Student: The target is a SET domain-containing protein from Actinomycetes: MQSDTLTPLHDLSYGNGVAAAYDVAAGQVVTDLGACIEADAPSIYTIDVGGRHIDGPRVRHLNHSCDPNTRVDTVRLQVVALRPIAAGEELTFFYPSTEWEMVGPFACLCGADRCIGTVSGARDLPPAVLERYALNPHIADLLAGRAGSGR

The starting minibinder is: QRPELSEEQYERAYELIELFRERVEEARESGFDIEGFIAMLKPAGGGYVRVRIRILSGDDVFEAEFLINPEEESPEELADEISRRFFEFLRRR

Computed backbone of the complex, before any changes:
């Protein structure tokens, strides 16, 4: 029923989240994507996996950070640690790495030194910002189309 | 909007996925290159759920798609059938 690699977090200043259930080394897989609902349309709970909008218990409460400790790999279908993560530490990823245009843009509360300020997806971010992150192929494809189309 | 599956459908589909994931883990422990996993569930009408599974093994992808009626079907029997297809996929690589 529930993943044993993740622990729910409650009462964060920005809502709910999810933490690592045990220590994870940099580069290790934290979790696969597991069982998810394929939604007909994007929502504040979905991630874009190759053009499909996926909402599941392992991913729906992963919060955004502009200095994240994980990346979501939509090709390998997994969440991967970018650095060592301690048990109980909140897991975050960079939302524009999977989301082109978000349903619910918001003011970022991550506190990172290089925070982008507003989280609205990859479409409107400058290349200098985007190059700091590992972007999923569907985002990279859309960016290539933006350059070619002038969008 | 929230998922259209009932709590009972989720529980039954999750049970199937967990049983099958145990078989995938056994294969990984045996040395197969197994990396990613997703099971996508979508209401299909008439009390049925469409389940689509994707598993990455190296550069290859195992996919299975099927309809279940959580009220009428055995998760164990379904997991066994999917496992047979998965191991056939691994053997043919």
């Amino acid at each position: 029923m529930q993943s044993d690699t993740l622990t729910p977090l409650h009462d964060l200043s920005y809502g709910n989240g999810v933490a690592a259930a045990y220590d994870v080394a940099a580069g290790q897989v934290v979790t696969d994507l597991g069982a998810c609902i394929e939604a007909d349309a994007p929502s504040i709970y979905t991630i874009d996996v190759g053009g499909r909008h996926i909402d599941g218990p392992r991913v729906r409460h992963l919060n955004h950070s502009c200095d994240p400790n994980t990346r979501v790999d939509t090709v390998r279908l997994q969440v991967v640690a970018l650095r060592p993560i301690a048990a109980g530490e909140e897991l975050t990823f960079f939302y524009p790495s999977t989301e082109w245009e978000m349903v619910g843009p918001f003011a970022c509360l991550c506190g990172a030194d290089r925070c982008i300020g507003t989280v609205s997806g990859a479409r409107d971010l400058p290349p200098a910002v985007l190059e700091r992150y590992a972007l999923n192929p569907h985002i990279a494809d859309l960016l290539a189309g933006r350059a070619g189309s002038g969008r | 909007q929230r998922p259209e599956l009932s709590e009972e459908q989720y529980e039954r589909a999750y049970e199937l996925i967990e049983l099958f994931r145990e078989r995938v883990e056994e294969a990984r422990e045996s040395g197969f290159d197994i990396e990613g996993f997703i099971a996508m569930l979508k209401p299909a009408g008439g009390g049925y759920v469409r389940v689509r599974i994707r598993i990455l093994s190296g550069d290859d992808v195992f996919e299975a798609e099927f309809l279940i009626n959580p009220e009428e079907e055995s998760p164990e029997e379904l997991a066994d059938e999917i496992s047979r297809r998965f191991f056939e996929f691994l053997r043919r690589r």

All structures and outcomes here are computed predictions, not measurements.

What does the binder swap G36→M do?

Tutor: It ranks far worse than the starting design, our incumbent. Loop residue G36 only grazes target R76, L77 and Q78, and with methionine no reliable complex emerges. The loop may need glycine's small size or flexibility.

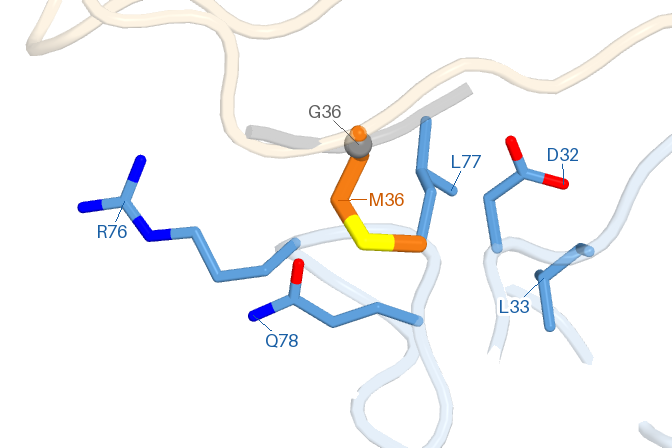
G36→M overlaid on the earlier pose near target R76, L77 and Q78, with the old side chain gray, the new orange and target residues blue. These views use one predicted model apiece and draw its polar contacts as dashes; the text counts only contacts that most of the models share.

Student: What about L56→F with D59→A?

Tutor: The pair scores far below the incumbent. L56, on the binder's second strand, rests against target R76 and L77, while loop residue D59 brushes R76. The variant has no dependable pose. The ring may crowd that patch, but neither swap is isolated.

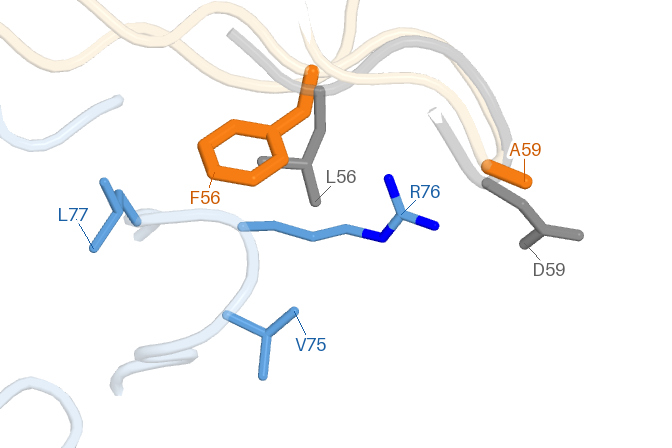
L56→F and D59→A beside target V75, R76 and L77.

Student: And F37→M?

Tutor: It comes out far behind in the prediction. Loop residue F37 lies against target D32 and G34, with backbone hydrogen bonds to L33 and G34. Methionine trades all that for a backbone bond to D32, and binder G58 loses its bond to target R76. The flat ring probably seats the loop.

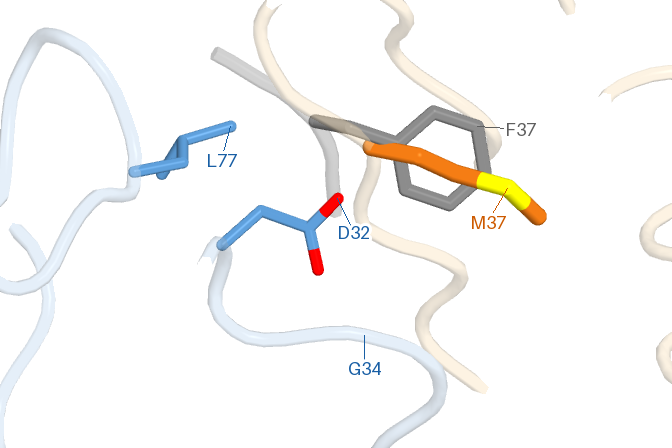
F37→M near target D32, G34 and L77.

Student: How does I17→A with L41→H fare?

Tutor: It ranks about level, so the incumbent stays. Position 17, in the first helix, touches target A35 either way. On the first strand, H41 keeps leucine's backbone bonds to target C36 and E38, adding contact with A35 and a side-chain bond to C36's backbone. Extra contacts need not improve a design.

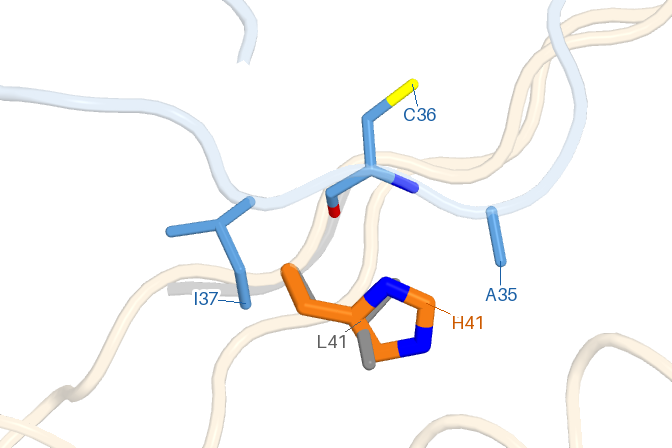
L41→H beside target A35, C36 and I37.

Student: What about E18→K with L41→R?

Tutor: That is expected to be a much weaker binder. E18, in the first helix, hardly reaches target M1, whereas L41 pairs with the target's strand. With both made positive, no convincing pose appears, and either could be responsible.

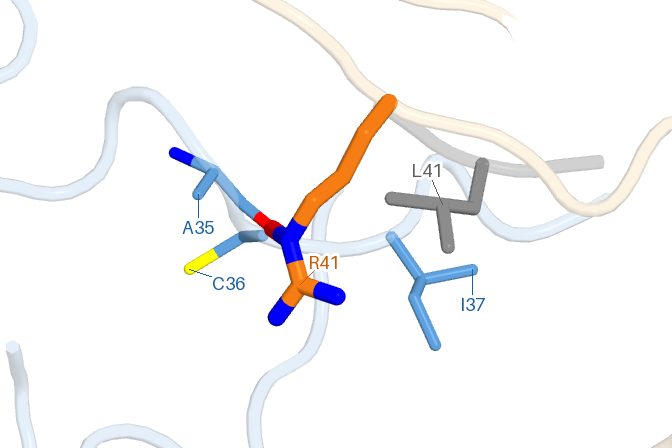
L41→R near target A35, C36 and I37.

Student: And E35→R with F37→L?

Tutor: They rank far worse. Binder loop residue E35 forms a salt bridge with target R76, and F37 covers target D32 and G34. The variant's pose is uncertain, plausibly because arginine repels R76, the ring is gone, or both.

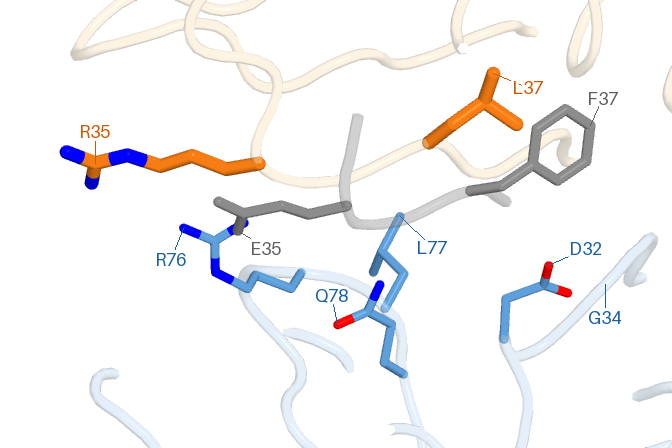
E35→R and F37→L near target D32, G34 and R76.

Student: What does L41→W do alone?

Tutor: It scores far below the incumbent. Leucine's backbone bonds to target C36 and E38 give way to no trustworthy pose. Tryptophan has the same backbone groups, so its bulk may be obstructing the pairing.

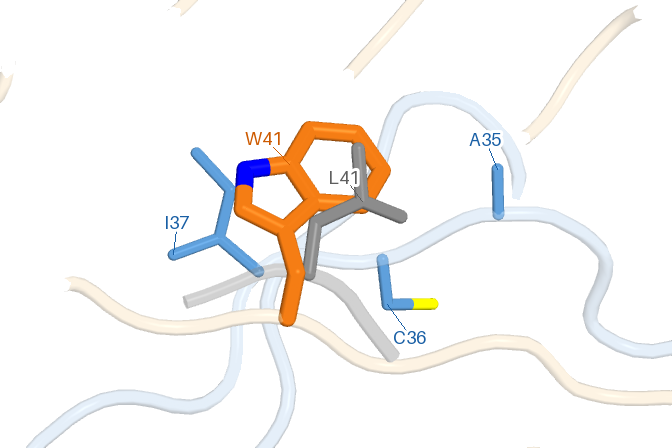
L41→W beside target A35, C36 and I37.

Student: And P3→S?

Tutor: It comes out ahead in the prediction and becomes the incumbent. Neither residue, in the binder's opening loop, touches the target consistently, so contacts don't explain the gain.

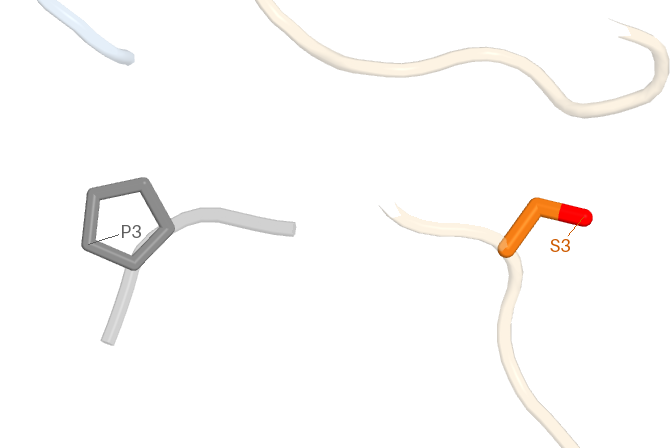
P3→S, with the old binder overlaid on the new pose and no target residue close enough to draw.

Student: What happens with M40→L?

Tutor: It ranks worse than the new incumbent. From the first strand, M40 reaches target R52 and I54, but leucine keeps only I54. Methionine's longer, unbranched chain seems better at spanning this surface.

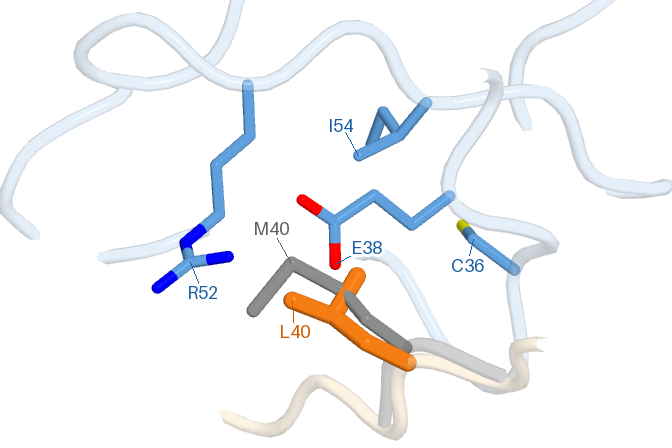
M40→L near target E38, R52 and I54.

Student: And E22→Q with L41→Q?

Tutor: This trial falls behind in the prediction. Position 22, in the first helix, loses its faint touch on target M1. Q41 retains the backbone bonds but drops the contact leucine makes with target I37 in this incumbent, and binder A39 leaves target A35. Poorer nonpolar packing may contribute, though the swaps aren't separated.

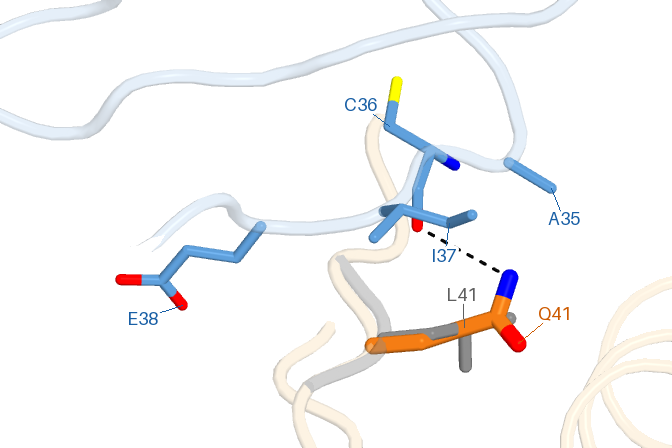
L41→Q beside target C36, I37 and E38.

Student: How about Y14→T with R52→E?

Tutor: The pair scores above the incumbent, and both swaps carry forward. Position 14, in the first helix, gives up touching target A35. On the second strand, binder R52 bridges to target E38 but presses against the target's own R52. Glutamate bridges to that arginine instead, although binder R50 and R54 now sit near it. Turning repulsion into attraction is a plausible explanation, but neither swap is tested alone.

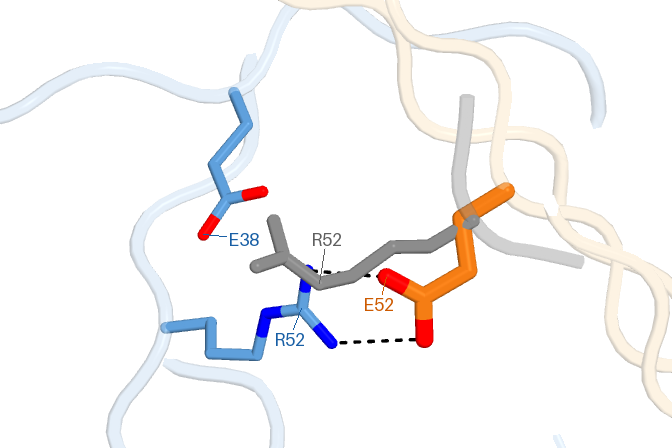
R52→E beside target E38 and R52.

Student: What about E35→L with K42→Q?

Tutor: The expected result is a much weaker binder. L35 loses the salt bridge to target R76 and only skims it. On the first strand, Q42 still touches target E38 but loses lysine's bridge to D40. Binder L56 and G58 also shed contacts. The missing charge pairs probably matter.

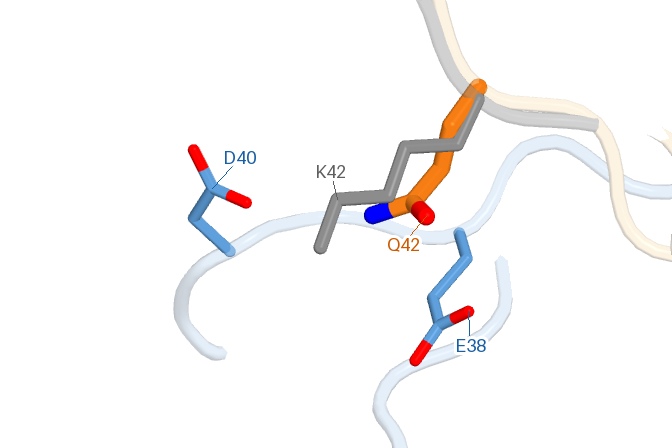
K42→Q near target E38 and D40.

Student: And E25→Y with K42→E?

Tutor: They rank far worse. E25, in the first helix, scarcely meets target M1, while tyrosine lies against target D32 and hydrogen-bonds to it. But E42 forfeits the bridge to target D40 and puts negative charge beside E38, which may outweigh anything tyrosine adds.

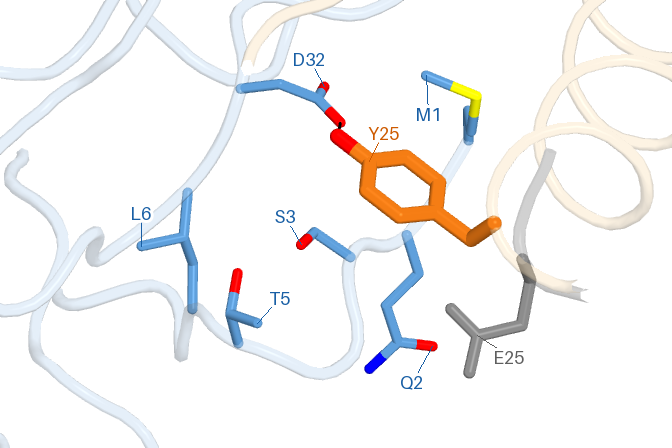
E25→Y near target M1 and D32.

Student: What does R21→S do?

Tutor: It scores below the incumbent. R21, in the first helix, bridges to target D32 despite the nearby positive charge of target R58. Serine makes no lasting contact. Binder R28 takes over the bridge, but binder I38, A39 and G58 lose contacts, suggesting R21 helps position the wider interface.

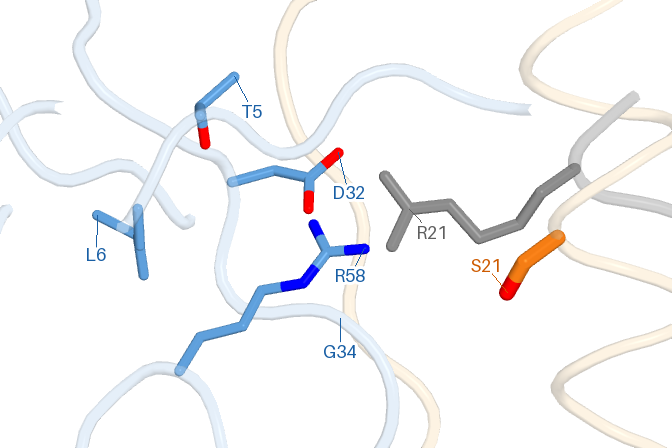
R21→S near target D32 and R58.

Student: And E35→W with R54→W?

Tutor: They come out far behind in the prediction. The swaps remove the bridge to target R76 and a second-strand charge near target R52, and no credible pose remains. Any relief from repulsion is apparently outweighed, perhaps by bulk or the lost bridge.

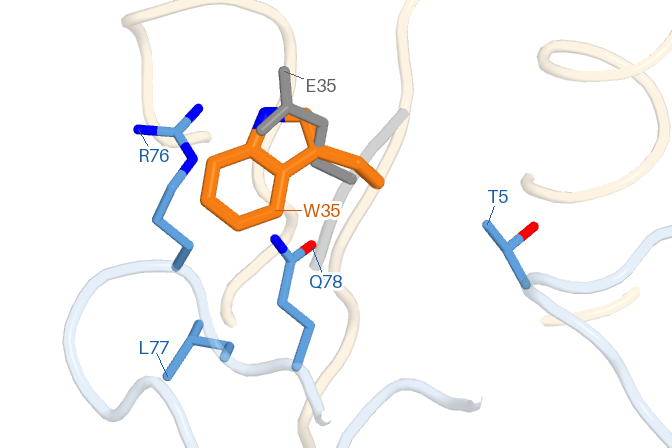
E35→W overlaid on the earlier pose near target R76, L77 and Q78.

Student: What about E35→Q alone?

Tutor: It ranks about the same, and the incumbent stays. A hydrogen bond to target R76 replaces the salt bridge, while binder K42, L56 and G58 lose some contacts. A polar partner for R76 seems sufficient, so lost charge here alone is unlikely to explain the earlier setbacks.

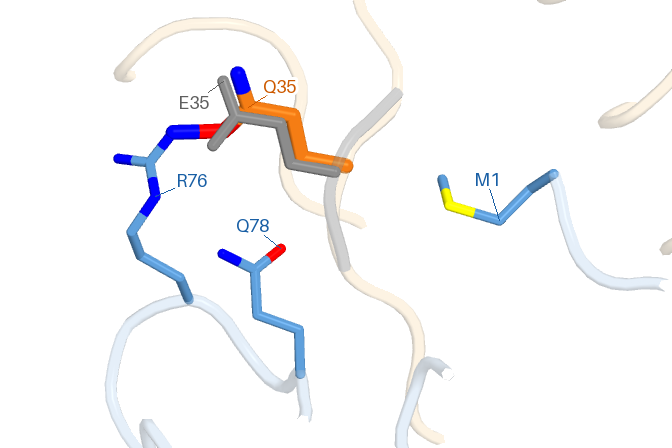
E35→Q beside target R76 and Q78.

Student: And I38→L?

Tutor: It is expected to be a stronger binder and becomes the incumbent. Both first-strand residues nestle against target L33, C36, I54 and L77. Binder E35 gains packing against target R76, and binder M40 replaces K42 against target E38. Leucine's different branching may fit this hydrophobic patch better.

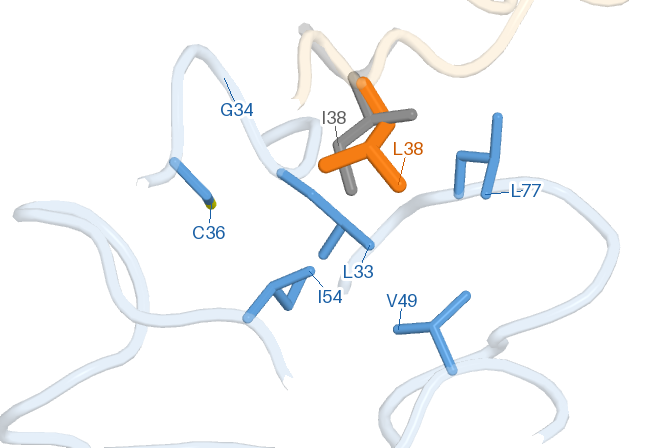
I38→L among target L33, C36, I54 and L77.

Student: Which design is best overall?

Tutor: The one carrying P3→S, Y14→T, R52→E and I38→L, which ranks far better than the start and has a confidently predicted interface: QRSELSEEQYERATELIELFRERVEEARESGFDIEGFLAMLKPAGGGYVRVEIRILSGDDVFEAEFLINPEEESPEELADEISRRFFEFLRRR

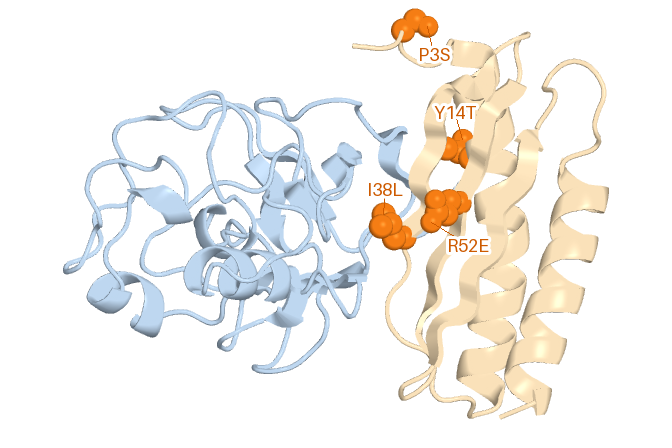
The final complex, with the target pale blue, the binder pale orange and changed side chains as orange spheres.

Student: So what does this target want from a binder?

Tutor: The predictions favor backbone pairing from binder F37, A39 and L41 along target L33 to E38, supported by well-fitted nonpolar side chains. That means phenylalanine at 37, leucine at 38 and methionine at 40, with glycine kept at 36 and probably leucine at 56.

Around that core, they favor arginine at 21 for target D32 and glutamate or glutamine at 35 for target R76. Less certainly, since these positions change only in paired swaps, they favor lysine at 42 for target D40 and glutamate at 52 for target R52.

They disfavor methionine at 36 or 37, leucine at 40, serine at 21 and tryptophan at 41, and they suggest avoiding an acidic side chain at 42, beside the target's acidic E38 and D40.